Target, a Toprim domain-containing protein from Desulfurobacterium: MEREKQRKLKLWLMELKNFINRTENTIIVVEGKRDKIALKKFGIDRVYPLKGKGFHDFAQILSDEIKPQSIILITDFDPEGEIIFQKLQKIFSRYNLPIDTSFREELRKTGIKFVEEIPKRIFK

Starting binder, a 116-residue nanobody (VHH): QVQLVESGGGLVQPRGSLRLSCAASGFTFSLYIMSWYRQAPGKEREMVSTISYLGFFTNYSDSVKGRFTISRDNAKNTVYLHMNSLKPEDTAVYYCNARNNRGNPWGQGTQVTVSS

Co-folded model of the target and the binder:
Amino acid sequence: MEREKQRKLKLWLMELKNFINRTENTIIVVEGKRDKIALKKFGIDRVYPLKGKGFHDFAQILSDEIKPQSIILITDFDPEGEIIFQKLQKIFSRYNLPIDTSFREELRKTGIKFVEEIPKRIFK
Amino acid sequence: QVQLVESGGGLVQPRGSLRLSCAASGFTFSLYIMSWYRQAPGKEREMVSTISYLGFFTNYSDSVKGRFTISRDNAKNTVYLHMNSLKPEDTAVYYCNARNNRGNPWGQGTQVTVSS
């Protein structure tokens, strides 16, 4: 069971990195700095933490300046992370931002509760 | 021009097998999640199966789990649904769907009829 969840997590990372490499301007939005640090350990660099940002202000910057081809929303699976996810979807949709929710859905199937746990689960 | 074209439907006897194909054009196929939906007469359209960008993650409704297999060939821009152990309850129009952050196109559907 834990071995299978680790395998799914490795496959999830492979698909995520492949998707980023096949697009020219994909960004990943996470809750905080620890999540960004966790993903950087796997060479995933275009990660933007939400902490310290107004969601509408951030959406404006994404829409006007960064103009990403895809935005991958990955928040934690605790109750607060679920609320943040729903709020971001609504706000970013109002700005016509190109949101991807599929990577978060697949990450849930790996048994991860917190994004920052990914390195510990992969490296043991 | 974005296009999804289903094929492979038809009349089949119970416990038989059928393979549906959906050919995609007009968009970058490997950047879309592909899905099969179905709609029986008098019922709402329901999800049958989904497949991730590289095919590493698949999902199935409980009613088809263990009997149907979704796969994709990104070199041929085609998604497949292999249906085994078919039941009369599987009778429906089957639709191909592609989804990403910019679009959600649908095919016109292919009829699958399982005789009772």

The site spans two helical stretches of the target, one carrying L11, W12, M14, E15, N18, F19 and R22, the other S102, F103, E105, E106 and K109. It also takes in T23, Q69, S70 and the loop from P98 to T101. The starting nanobody meets the helices with CDR1 and CDR2, while CDR3 reaches target Q69, S70 and P98. Numbering is sequential along each chain and follows no antibody scheme.

All structures and binding effects described here come from computation, not measurement. Each round mutates the best design so far, and only improvements are carried forward.

## Round 1: N59Y

Binder N59, in CDR2, only grazes target K109. No effect on affinity is expected from N59Y. The tyrosine rests against K109, but the added contact seems to bring no net benefit, and N59 stays.

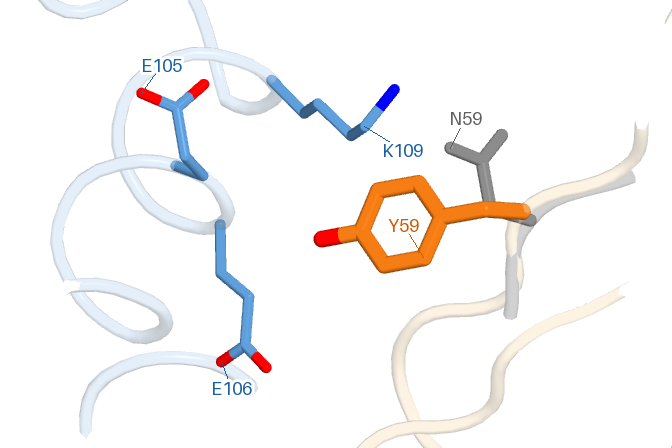
N59Y with target E105, E106 and K109, showing the old side chain in gray, the new one in orange and target residues in blue. Only one of the repeated predictions is pictured each time, with dashes for its possible hydrogen bonds; some don't hold up in repeat predictions, and the text doesn't count them.

## Round 2: S52Y

Binder S52, also in CDR2, hydrogen-bonds to target E15. Carrying S52Y, the binder is predicted to bind far worse than the best design so far. It has no reliable placement on the target, so its contacts cannot be read. A plausible cause is that the bulky ring does not fit where serine's small hydroxyl meets the glutamate.

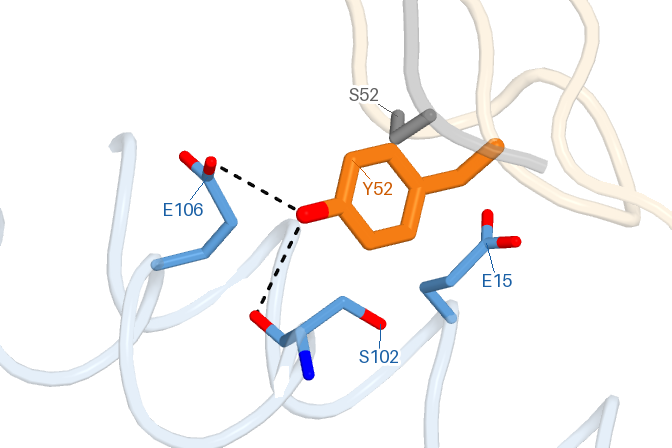
S52Y beside target E15, S102 and E106.

## Round 3: Y53L

In CDR2, binder Y53 lies against target F19 and F103 and hydrogen-bonds to D100 and S102. All told, the Y53L variant is expected to bind the target much more weakly. No dependable bound arrangement emerges. Leucine is hydrophobic but has neither a flat ring nor a polar tip, and this partly aromatic, partly polar patch probably needs both.

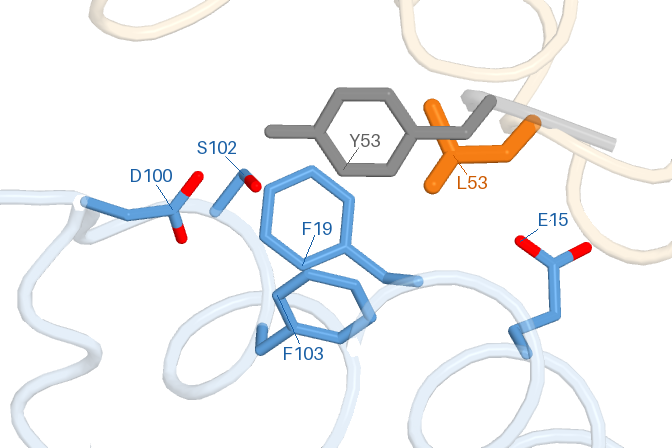
Y53L among target E15, F19, D100, S102 and F103.

## Round 4: F56H

Binder F56, in CDR2, covers target L11, M14 and E15, and its backbone hydrogen-bonds to E15. Once F56H is in place, the binder is modelled to bind about as before, so F56 stays.

Histidine keeps the L11 and E15 contacts and adds a hydrogen bond to E15. It gives up M14, which binder L54 picks up, and the backbones of binder Y53 and G55 also bond to E15. The polar gains may just offset the loss of a more hydrophobic ring.

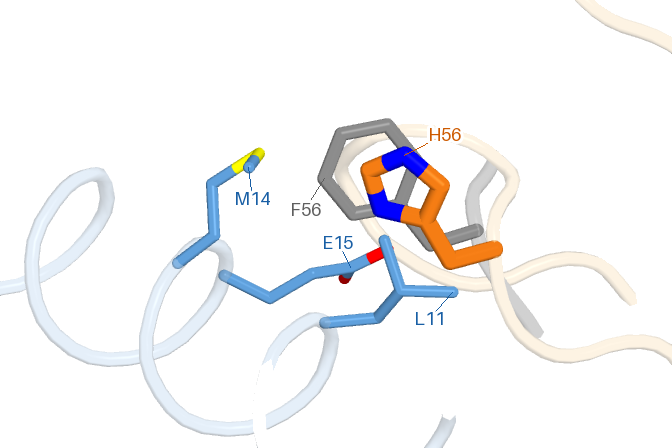
F56H with target L11, M14 and E15.

## Round 5: L54K

Binder L54, in CDR2, sits against target E15 and N18 and bonds to E15 through its backbone. The predicted effect of L54K on affinity is strongly detrimental. The variant cannot be placed with confidence. Although lysine might seem a good partner for E15, the position probably needs a compact nonpolar group, and nearby target R22 may repel the charge.

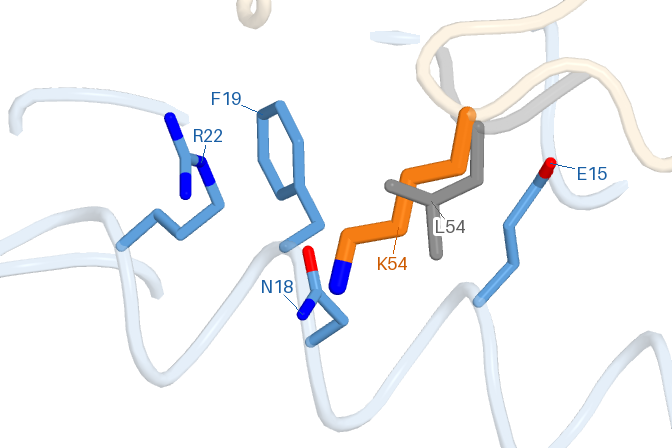
L54K, laid onto the earlier design's pose, with target E15, N18, F19 and R22.

## Round 6: S52T

Threonine adds a methyl group to binder S52, a hydrogen-bond partner of target E15. With S52T, the binder is expected to bind much like the best design so far. The bond to E15 survives, T52 touches target E106, and binder F57 reaches target K8. A small hydroxyl side chain seems sufficient in either form, and serine stays.

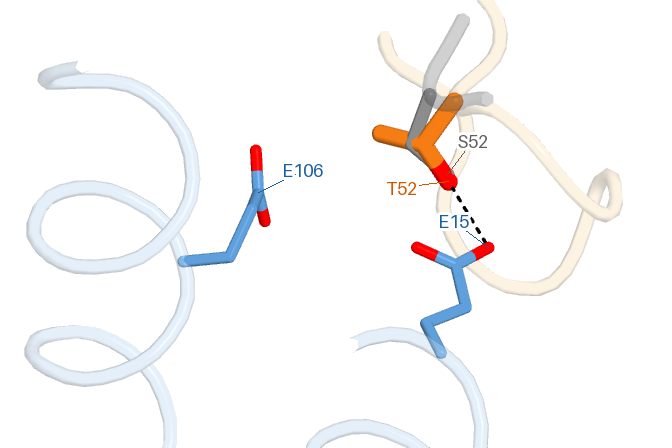
S52T with target E15 and E106.

## Round 7: R102A

Binder R102, in CDR3, leans on target Q69 and hydrogen-bonds to its backbone. Overall, the R102A variant is predicted to bind more strongly, and it becomes the best design so far.

Alanine makes no lasting contact with the target, so the contacts do not explain the gain. Perhaps holding a long, charged side chain in place costs more than its hydrogen bond returns.

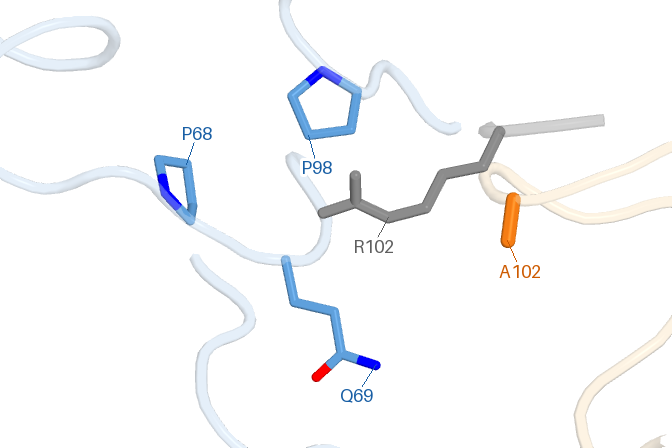
R102A near target P68, Q69 and P98.

## Round 8: Y53H

In the design carrying R102A, binder Y53 contacts target F19 and F103 and hydrogen-bonds to D100. Once Y53H is introduced, the binder is computed to hold the target more loosely.

Histidine keeps those partners and adds a backbone bond to E15, but the binder shifts. Its I33 and L54 gain contact with target S102 and F19, while its S30, F56 and N101 lose their links to target R22, L11 and S70, respectively. The smaller ring may reach its partners only at the expense of the wider fit.

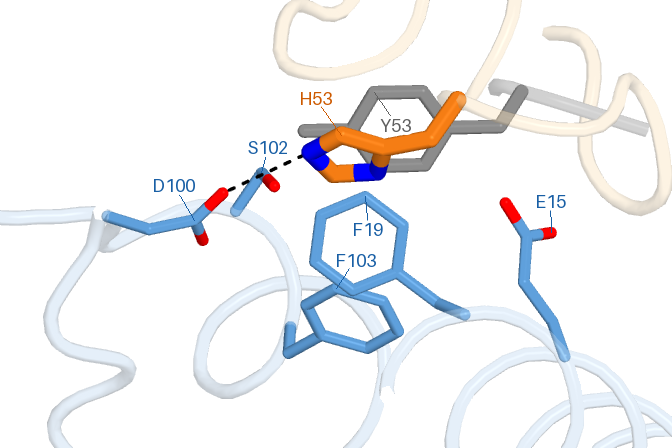
Y53H with target E15, F19, D100, S102 and F103.

## Round 9: F57M

Binder F57, in CDR2, touches target K8, L11, W12 and E106. The computed effect of F57M on affinity is beneficial, and the mutation is carried forward with R102A.

Methionine keeps L11, W12 and E106 and exchanges K8 for E15. Binder S52 and the Y53 backbone gain contacts with E15, and binder I33 meets target S102. Meanwhile, binder S30, L31 and F56 let go of target R22, T23 and L11, respectively. A flexible hydrophobic chain probably settles between the helices more easily than a rigid ring, letting CDR2 close around E15.

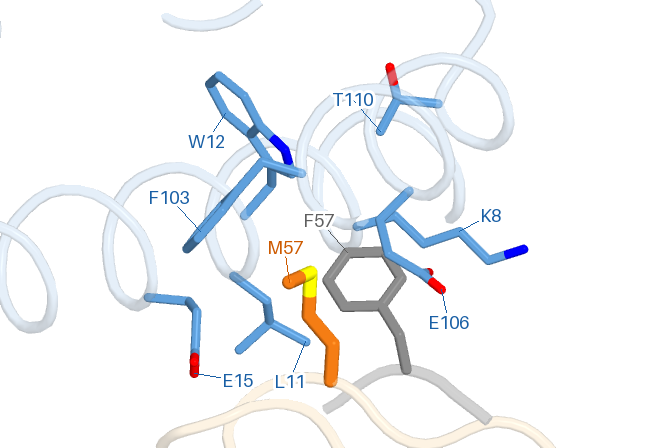
F57M among target K8, L11, W12, E15, F103, E106 and T110.

## Round 10: Y53W

Binder Y53 now lies against target F19, D100 and F103, with a hydrogen bond to D100 and a backbone bond to E15. Carrying Y53W, the binder is predicted to bind worse than the best design so far.

Tryptophan touches E15, F19, S102 and F103 but makes neither bond. Binder S30, L31 and G55 gain contacts, while I33 and L54 lose some and N59 loses a hydrogen bond to target E106. A larger aromatic surface apparently cannot replace tyrosine's fit and well-placed hydroxyl.

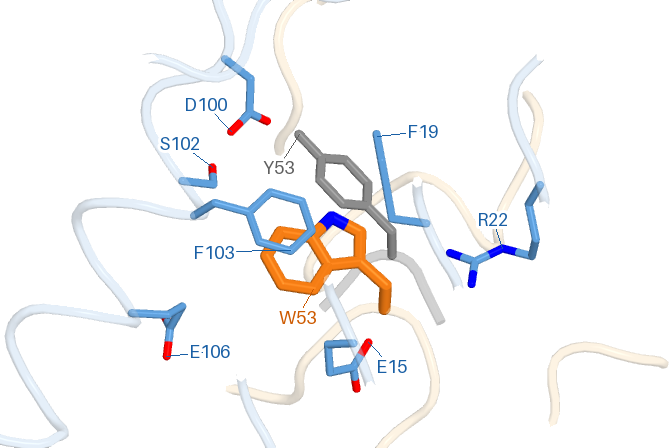
Y53W with target E15, F19, R22, D100, S102, F103 and E106.

## Round 11: L54N

At this stage binder L54 spans target E15, N18, F19 and R22, and its backbone still bonds to E15. All told, the L54N variant is modelled to bind far more weakly. It settles into no trustworthy pose. Asparagine is close to leucine in size but polar, which, together with the lysine result, suggests that hydrophobic packing matters here.

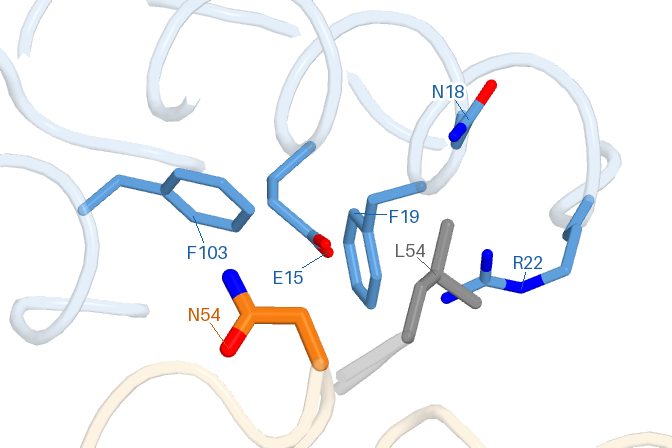
L54N beside target E15, N18, F19, R22 and F103.

## Round 12: F56W

Binder F56 now rests on target M14, E15 and N18, with its backbone bonded to E15. Once F56W is made, the binder is expected to bind much more loosely.

Tryptophan retains M14, E15 and the backbone bond but loses N18, and binder S52 no longer packs against E15. These modest changes do not fully explain so large a drop. The double ring may be too bulky for the loop to sit well.

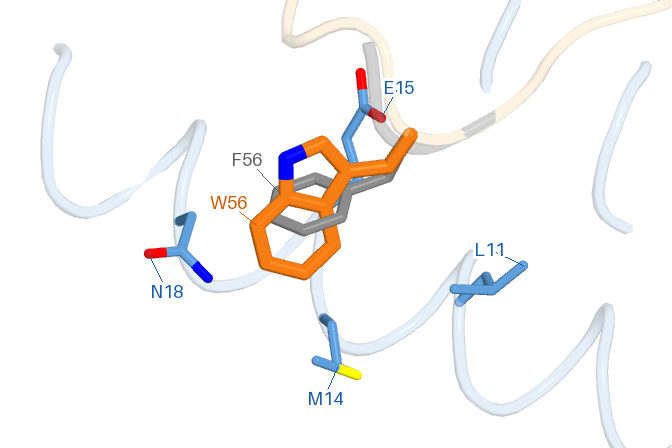
F56W with target L11, M14, E15 and N18.

## Round 13: S52N

Binder S52 both touches and hydrogen-bonds to target E15. For S52N, the expected effect on affinity is severely detrimental. The variant's position on the target is left uncertain. Asparagine can donate hydrogen bonds too, but with threonine tolerated and tyrosine not, the position seems to require a hydroxyl close to the backbone.

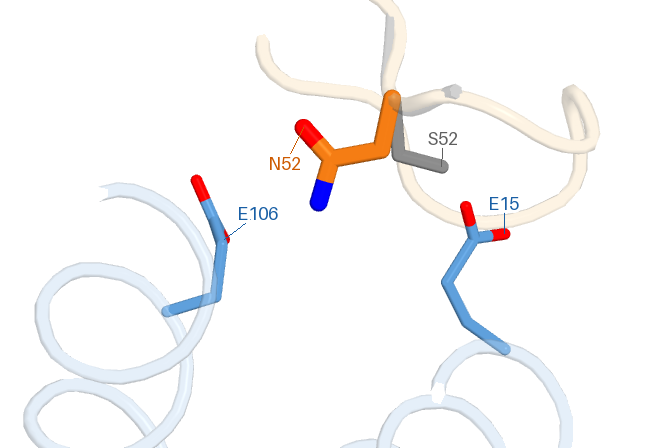
S52N, overlaid on the earlier design's pose, with target E15 and E106.

## Round 14: F56N

An amide replaces the ring of binder F56, which contacts target M14, E15 and N18. With F56N, the binder is computed to bind far worse than the best design so far. There is no reliable complex to inspect. Given the histidine and tryptophan results, a single aromatic ring looks like the shape that suits this helix surface.

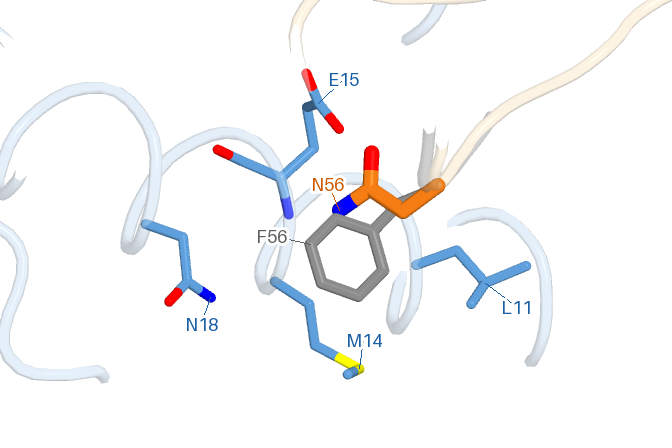
F56N, placed in the earlier design's pose, with target L11, M14, E15 and N18.

## Round 15: N101W

Binder N101, in CDR3, now touches target P98 and I99, without the hydrogen bonds it makes in the starting design. Overall, the N101W variant is predicted to bind far more strongly, and the mutation joins R102A and F57M.

Tryptophan keeps P98 and I99 and extends to target S70 and D100. Its broad ring probably covers this proline-containing loop more fully than a small amide can.

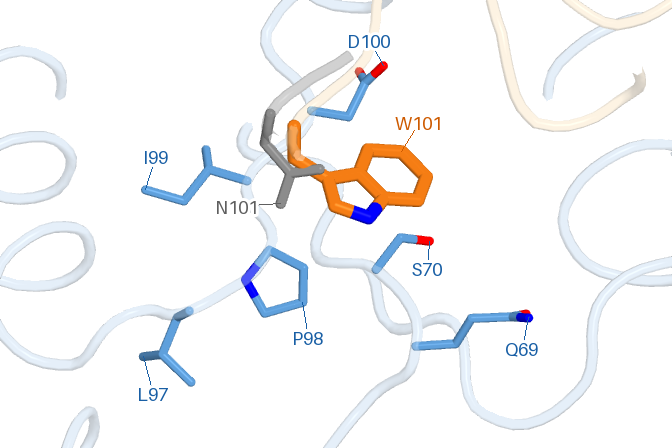
N101W with target Q69, S70, L97, P98, I99 and D100.

## Round 16: G55A

Binder G55, in CDR2, makes only glancing contact with target E15. Once G55A is in place, the binder is modelled to hold the target far more loosely.

Alanine likewise just brushes E15, and binder S52 loses its packing there, which is little to account for the drop. Glycine may permit a backbone turn that alanine strains.

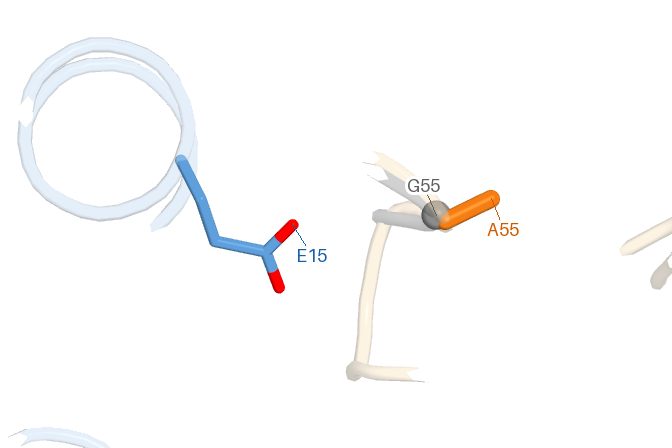
G55A beside target E15.

## Round 17: N59V

Binder N59 by now hydrogen-bonds to target E106 and K109. The predicted effect of N59V on affinity is strongly detrimental. No convincing bound pose is found. Valine's short, branched side chain cannot form those bonds. Tyrosine, tolerated in the starting design, has both reach and a polar group, so either may matter.

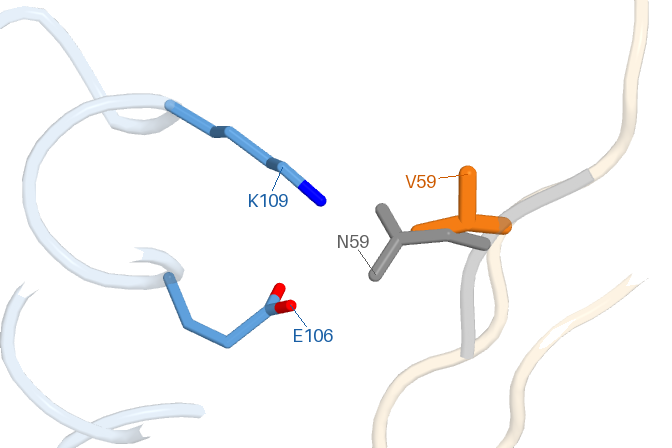
N59V with target E106 and K109.

## The resulting design

The best design overall is F57M/N101W/R102A: QVQLVESGGGLVQPRGSLRLSCAASGFTFSLYIMSWYRQAPGKEREMVSTISYLGFMTNYSDSVKGRFTISRDNAKNTVYLHMNSLKPEDTAVYYCNARNWAGNPWGQGTQVTVSS

It is predicted to bind far better than the starting nanobody, and its interface is modelled with confidence.

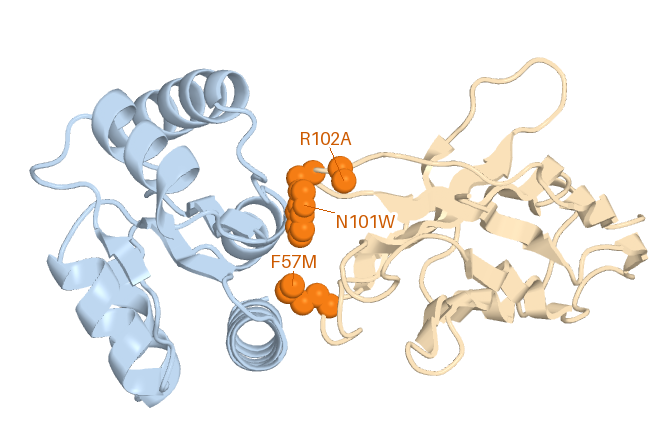
The whole final complex, with the target in pale blue, the binder in pale orange and side chains that differ from the start as orange spheres.

## What this target wants

The predictions favor a CDR2 wrapped around target E15, holding it through binder S52 and the backbones of Y53, L54 and F56. Binder position 52 suits serine or threonine. Position 53 prefers tyrosine, which combines packing against target F19 and F103 with a hydrogen bond to D100. The loop also does best with hydrophobic leucine at 54, glycine at 55, a single aromatic ring at 56 and flexible methionine at 57. Asparagine at 59 supplies polar links to target E106 and K109.

In CDR3, the predictions favor tryptophan at 101, over target S70 and P98 to D100, and alanine over arginine at 102. Binder L31 and I33 touch target F19 and S102, and binder R99 forms a salt bridge with target E105, though no mutation tests their importance.

The changes predicted to be worth avoiding all lie in CDR2: side chains larger than threonine at 52, leucine or other rings at 53, polar or charged groups at 54, even a methyl at 55, a double ring or an amide at 56, and valine at 59.